Q: A tyrosine on one strand of the CRISPR-associated endoribonuclease Cas2 lies against two hydrophobic side chains of a 94-residue minibinder. Cas2 is the target, with this sequence: MHVIIVYDVAEERVNKVNKFLRSYLHWIQNSVFRGDITQSQLQAIKDGIKGIIEEDYDSVTIYVLPSEKYLKVINIGIEKGTTDMIF

The binder starts as: PPETEAEQDRRLERRLRFVIREHLRELRRALRALRAEDPEAEPTLREVDRLEGELGGNADELIEVFIEVLALLPIVGRKHRAYLARRAARNGGQ

What kind of evidence is there?

A: Structures and outcomes alike are computed, and none of these binders has been made or measured.

Q: The first step changes the binder's leucine 12 to glycine, phenylalanine 18 to tryptophan and phenylalanine 66 to arginine. In helix 1, Leu12 grazes target Lys69 and Phe18 meets target Ile86; in helix 3, Phe66 rests on that target tyrosine, Tyr63. Is binding preserved?

A: No, it's predicted to be greatly reduced, with no reliable placement on Cas2. A charge at a hydrophobic contact could be responsible, though the three effects can't be separated.

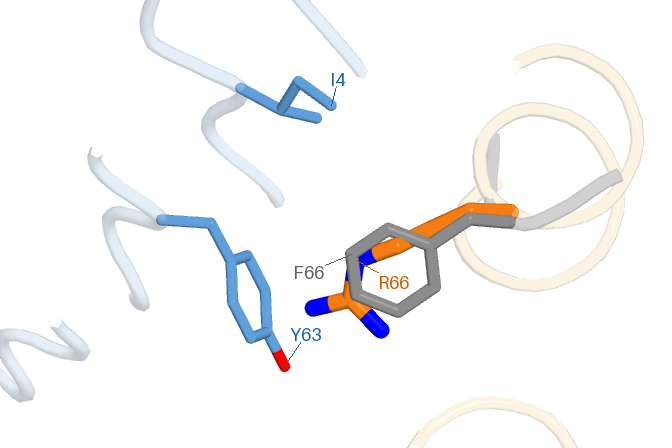
Phenylalanine 66 to arginine, overlaid on the earlier pose, with the old side chain gray, the new one orange and target Ile4 and Tyr63 blue. The close-ups each come from a single predicted structure, whose polar contacts are dashed; some don't hold up in repeat predictions, and the text doesn't count them.

Q: Would valine 19 to methionine, isoleucine 67 to phenylalanine and isoleucine 75 to arginine help or hurt? Val19 brushes target Leu71, Ile67 sits against target Ile4, Ile28 and Arg34, and Ile75 meets target Asn30.

A: Hurt badly, by prediction, leaving no trustworthy complex. All three side chains grow, so crowding is plausible.

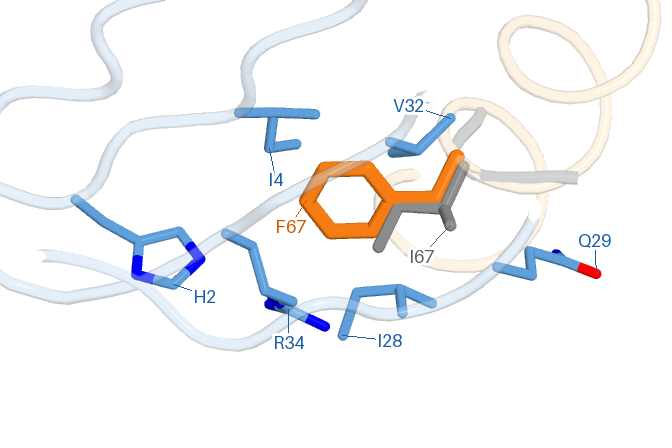
Isoleucine 67 to phenylalanine, overlaid on the earlier pose, near target Ile4, Ile28 and Arg34.

Q: Binder Arg78 forms a salt bridge with target Asp8. What does arginine 78 to asparagine do to complex formation?

A: Complex formation is predicted to be disfavoured, and the binder's position becomes uncertain. Asparagine is short and neutral, so it probably can't replace that charge pairing.

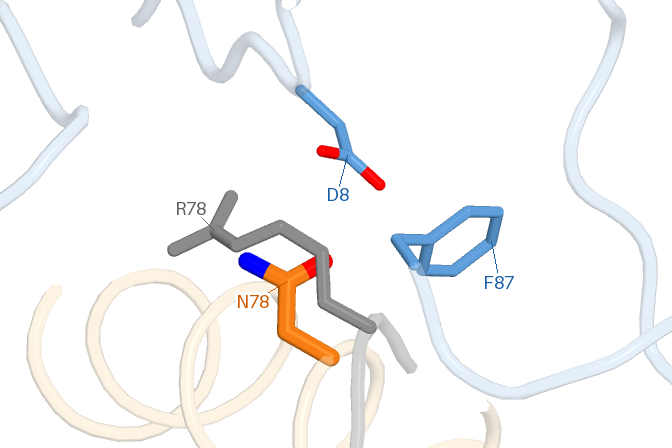
Arginine 78 to asparagine, with target Asp8 and Phe87.

Q: What verdict would you give glutamine 8 to methionine, arginine 15 to proline and proline 74 to alanine? Gln8 skims target Lys69, Arg15 lies on target Tyr70 and Phe87, and Pro74 on target Val6 and Asp8.

A: Unfavourable; predicted binding goes down, without a dependable pose. Proline lacks the backbone hydrogen a helix uses and may disturb helix 1, though the other replacements could contribute.

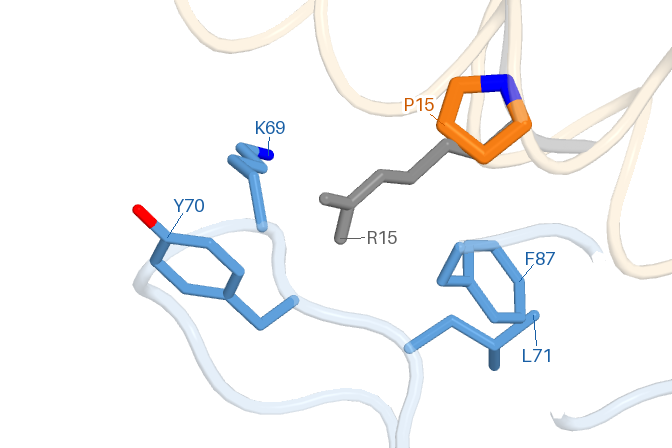
Arginine 15 to proline, overlaid on the earlier pose, beside target Tyr70 and Phe87.

Q: Take arginine 15 to valine, glutamate 26 to aspartate and arginine 78 to methionine. The arginines contact target Tyr70, Phe87 and Asp8, while Glu26 only just reaches target Gly81. Would binding suffer?

A: Yes, it's expected to suffer, and no clear arrangement emerges. As with asparagine, losing the charge at binder position 78 may be part of it.

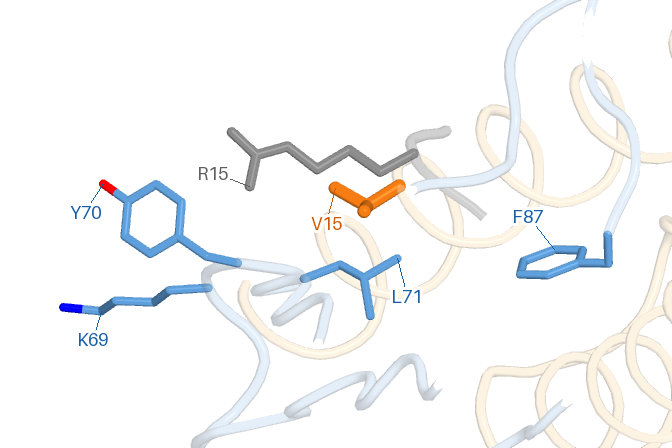
Arginine 15 to valine, near target Tyr70, Leu71 and Phe87.

Q: Suppose the only replacement is phenylalanine 66 to glutamate, at the contact with target Tyr63. Is that an upgrade?

A: No, a severe predicted downgrade, with no credible docking. A carboxylate is costly to shield from water, so this spot likely needs a nonpolar side chain, which fits the arginine result too.

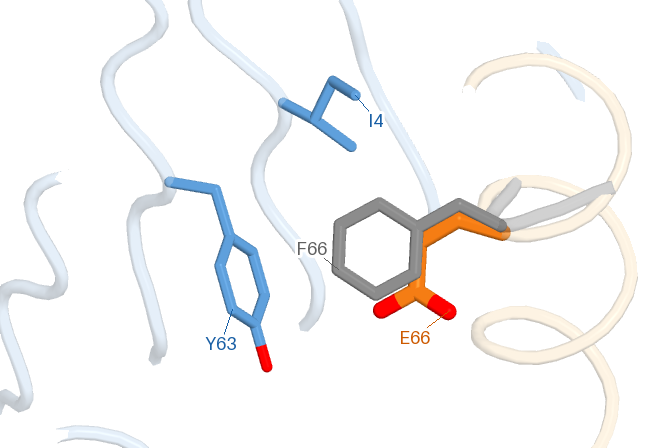
Phenylalanine 66 to glutamate, overlaid on the earlier pose, with target Ile4 and Tyr63.

Q: Is binding preserved with aspartate 9 to glutamate, alanine 71 to glutamate and arginine 81 to glutamate? Asp9 has no regular partner, Ala71 nestles against target Gln29 and Asn30, and Arg81 pairs with target Asp8, close to target Lys80.

A: No, computed binding falls sharply, and the pose is unresolved. Binder Glu81 might repel target Asp8, and glutamate may not fit where alanine does, but neither effect is isolated.

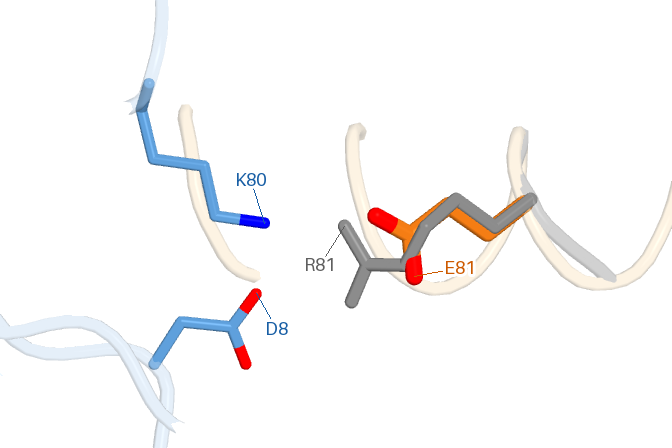
Arginine 81 to glutamate, overlaid on the earlier pose, near target Asp8 and Lys80.

Q: Would arginine 15 to alanine, glutamate 68 to aspartate and leucine 70 to isoleucine help or hurt? Arg15 leans on target Tyr70 and Phe87, Glu68 grazes target Gln29, and Leu70 covers target Val6 and Tyr63.

A: Help, the prediction says, and this displaces the start as the best design so far. Ala15 fits against target Leu71 and Phe87, Asp68 hydrogen-bonds to target Gln29, and Ile70 adds target Val32 to leucine's contacts. Binder Phe18 also picks up target Met85. Both helices may fit more closely, though no single replacement earns the credit.

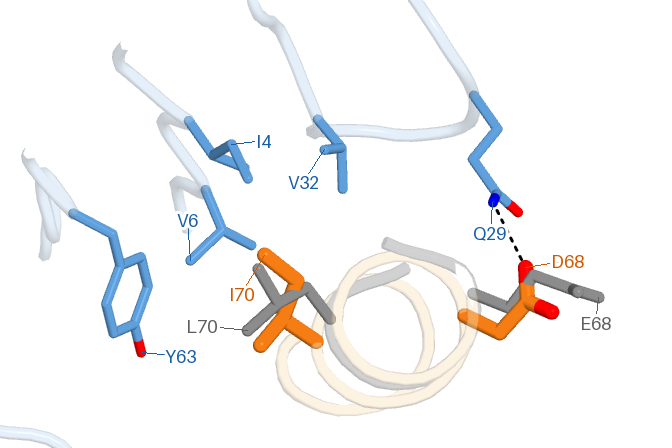
Leucine 70 to isoleucine and glutamate 68 to aspartate, with target Val6, Gln29, Val32 and Tyr63.

Q: In that design, binder Ile67 touches target Gln29 and Arg34. What do you predict for isoleucine 67 to leucine?

A: Complex formation is predicted to be strongly disfavoured, with no settled pose. The two residues match in size and are both hydrophobic, so isoleucine's branching next to the backbone probably matters.

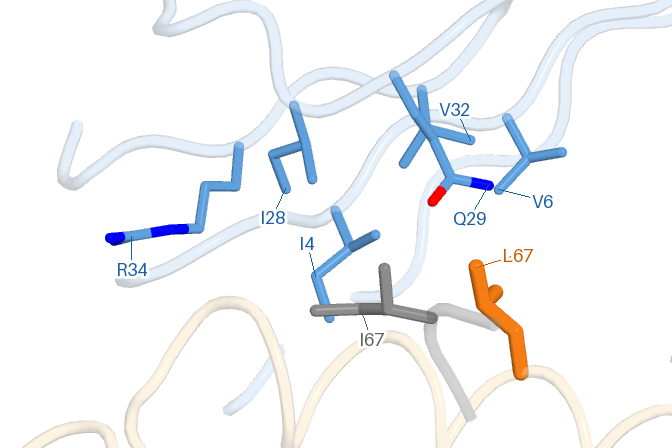
Isoleucine 67 to leucine, among target Ile4, Gln29 and Arg34.

Q: And your verdict on phenylalanine 66 to leucine? The ring now contacts target Ile4 and Tyr63.

A: Very favourable; predicted binding goes up a lot, making this the best design so far. Leu66 keeps only target Tyr63, so the contacts don't explain the gain. Perhaps a smaller side chain that is still nonpolar lets the helix seat more easily.

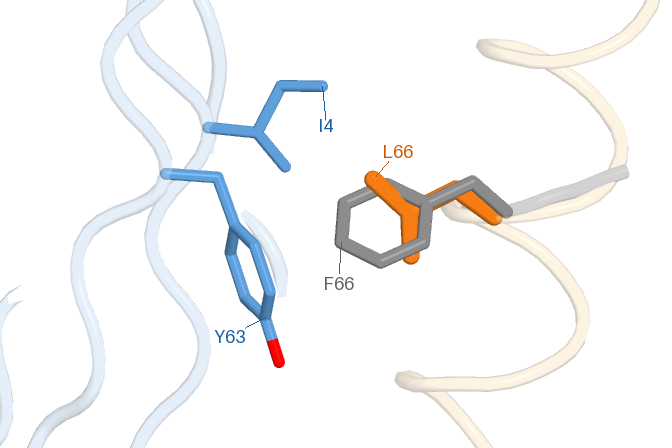
Phenylalanine 66 to leucine, beside target Ile4 and Tyr63.

Q: From there, would binding suffer with alanine 15 to leucine, phenylalanine 18 to methionine and proline 74 to lysine? Ala15 touches target Leu71 and Phe87, Phe18 shares that Phe87, and Pro74 meets target Val6 and Asp8.

A: Yes, heavily, in the prediction, and the binder can't be placed reliably. Leucine and lysine may each overfill a close contact, but their shares are unknown.

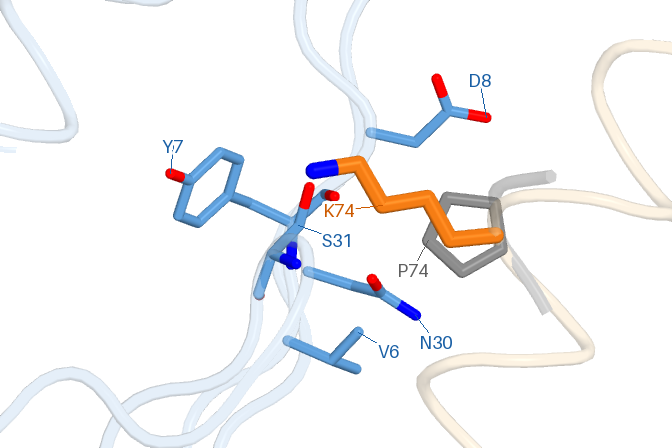
Proline 74 to lysine, overlaid on the earlier pose, near target Val6 and Asp8.

Q: Are glutamine 8 to alanine, phenylalanine 18 to arginine and glutamate 61 to valine an upgrade? Gln8 lies against target Lys69, Phe18 against target Phe87, and Glu61 has no lasting contact.

A: No, more of a wash in predicted binding, so they aren't kept. Ala8 and Arg18 retain the same partners, and Val61 finds none. These positions seem fairly tolerant.

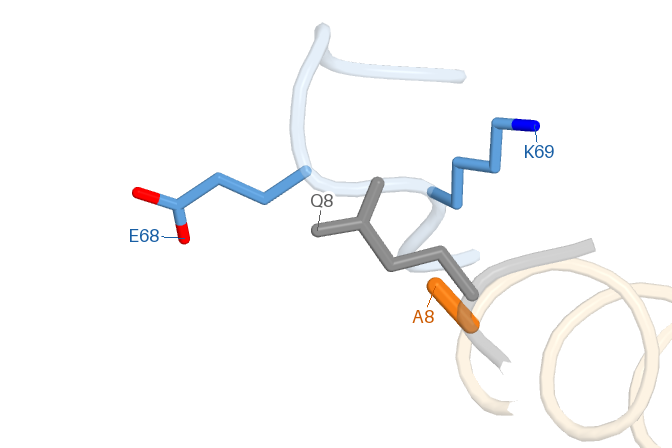
Glutamine 8 to alanine, with target Glu68 and Lys69.

Q: Is binding preserved after arginine 11 to glutamate, leucine 12 to glutamate and isoleucine 67 to methionine? Arg11 hydrogen-bonds to the backbone of target Lys69 and rests on target Tyr70. Leu12 touches that lysine, and Ile67 meets target Ile4, Gln29 and Arg34.

A: No, it's predicted to drop steeply, with no convincing complex. Losing binder Ile67 could be enough, judging by leucine there, and glutamate's side chain can't donate arginine's hydrogen bond.

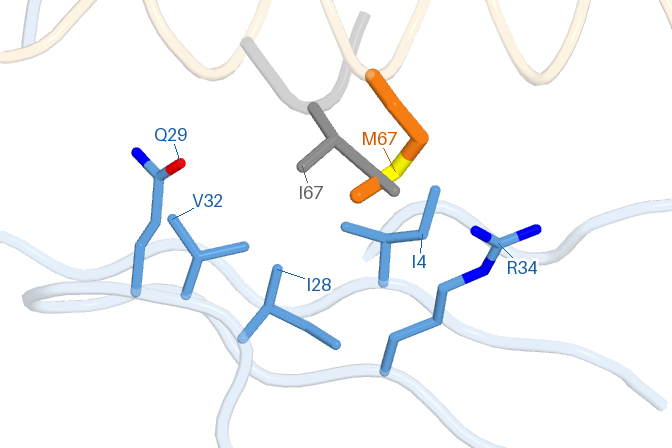
Isoleucine 67 to methionine, among target Ile4, Gln29 and Arg34.

Q: Would glutamine 8 to alanine, isoleucine 70 to leucine and arginine 78 to lysine help or hurt? Gln8 meets target Lys69, Ile70 spans target Val6, Val32 and Tyr63, and Arg78 pairs with target Asp8.

A: Hurt, as modelled. Ala8 keeps its contact and Lys78 the salt bridge, but Leu70 misses target Val32. That lost packing is the likeliest cause, though this step doesn't isolate it.

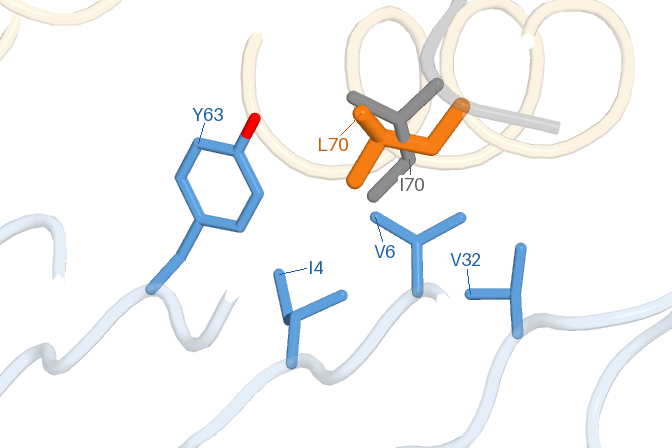
Isoleucine 70 to leucine, with target Val6, Val32 and Tyr63.

Q: What do you predict for arginine 78 to lysine alone, at the salt bridge with target Asp8?

A: It's predicted to leave complex formation about unaffected, and arginine stays. Lysine holds the bridge, while binder Pro74 gains a contact with target Tyr7. Positive charge appears to be the requirement, which strengthens the case against binder Leu70 in the previous step.

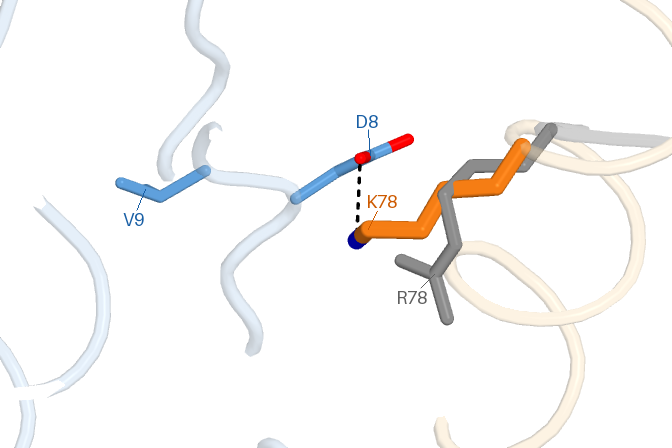
Arginine 78 to lysine, beside target Asp8 and Val9.

Q: What verdict goes to arginine 11 to leucine, alanine 15 to leucine and leucine 16 to alanine? Arg11 engages target Tyr70 and the backbone of target Lys69, Ala15 meets target Leu71 and Phe87, and Leu16 skims that Leu71.

A: Very unfavourable; computed binding goes far down, leaving the pose in doubt. The lost hydrogen bond may matter. Both steps with binder Leu15 also fare very poorly, suggesting an awkward fit, although it never appears alone.

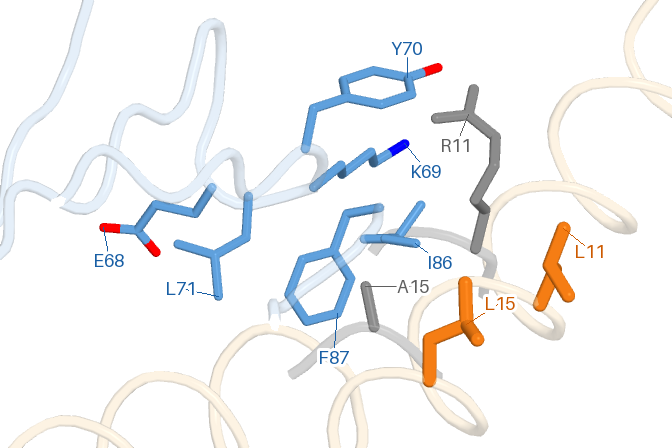
Arginine 11 to leucine and alanine 15 to leucine, near target Lys69, Tyr70, Leu71 and Phe87.

Q: Binder Leu24, in helix 1, makes no consistent contact with Cas2. Would binding suffer with leucine 24 to methionine?

A: No, it's expected to hold steady, and the replacement isn't carried forward. Methionine also stays off the target, presumably why little changes.

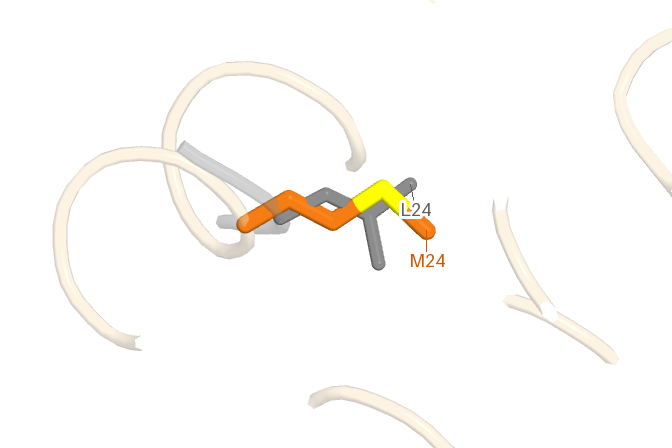
Leucine 24 to methionine, with no target residue close enough to draw.

Q: Which design is best overall?

A: The one carrying arginine 15 to alanine, phenylalanine 66 to leucine, glutamate 68 to aspartate and leucine 70 to isoleucine. It's predicted to bind far better than the start, with a confidently modelled interface. Its sequence is: PPETEAEQDRRLERALRFVIREHLRELRRALRALRAEDPEAEPTLREVDRLEGELGGNADELIEVLIDVIALLPIVGRKHRAYLARRAARNGGQ

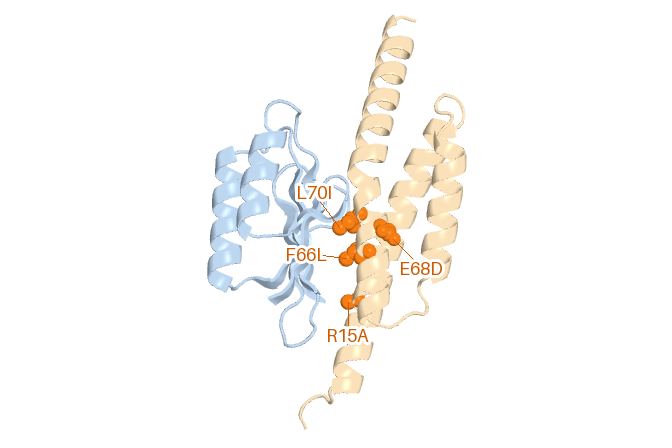
The whole final complex, with Cas2 pale blue, the binder pale orange and side chains that differ from the start as orange spheres.

Q: So what does Cas2 want from a binder?

A: The predictions favour precisely shaped nonpolar side chains where helix 3 crosses the target's strands: leucine at 66 against target Tyr63, isoleucine at 67 against target Ile4, Gln29 and Arg34, and isoleucine at 70 reaching target Val32. Compact Ala71 and Pro74 extend that binder face, though their evidence comes from combined replacements.

Around this core, they favour arginine or lysine at binder position 78 for target Asp8. The best design also pairs its Arg81 with that aspartate, its Glu64 with target Arg34 and its Asp68 with target Gln29. On helix 1, its Arg11 holds the target's loop at Lys69, and its small Ala15 sits against target Leu71 and Phe87. Binder positions 8, 18, 24 and 61 look more forgiving.

The predictions argue against charge at binder position 66, swapping out isoleucine at 67 even for leucine, and a neutral residue at 78. Less directly, they also discourage proline or leucine at 15, glutamate at 71 or 81, and lysine at 74.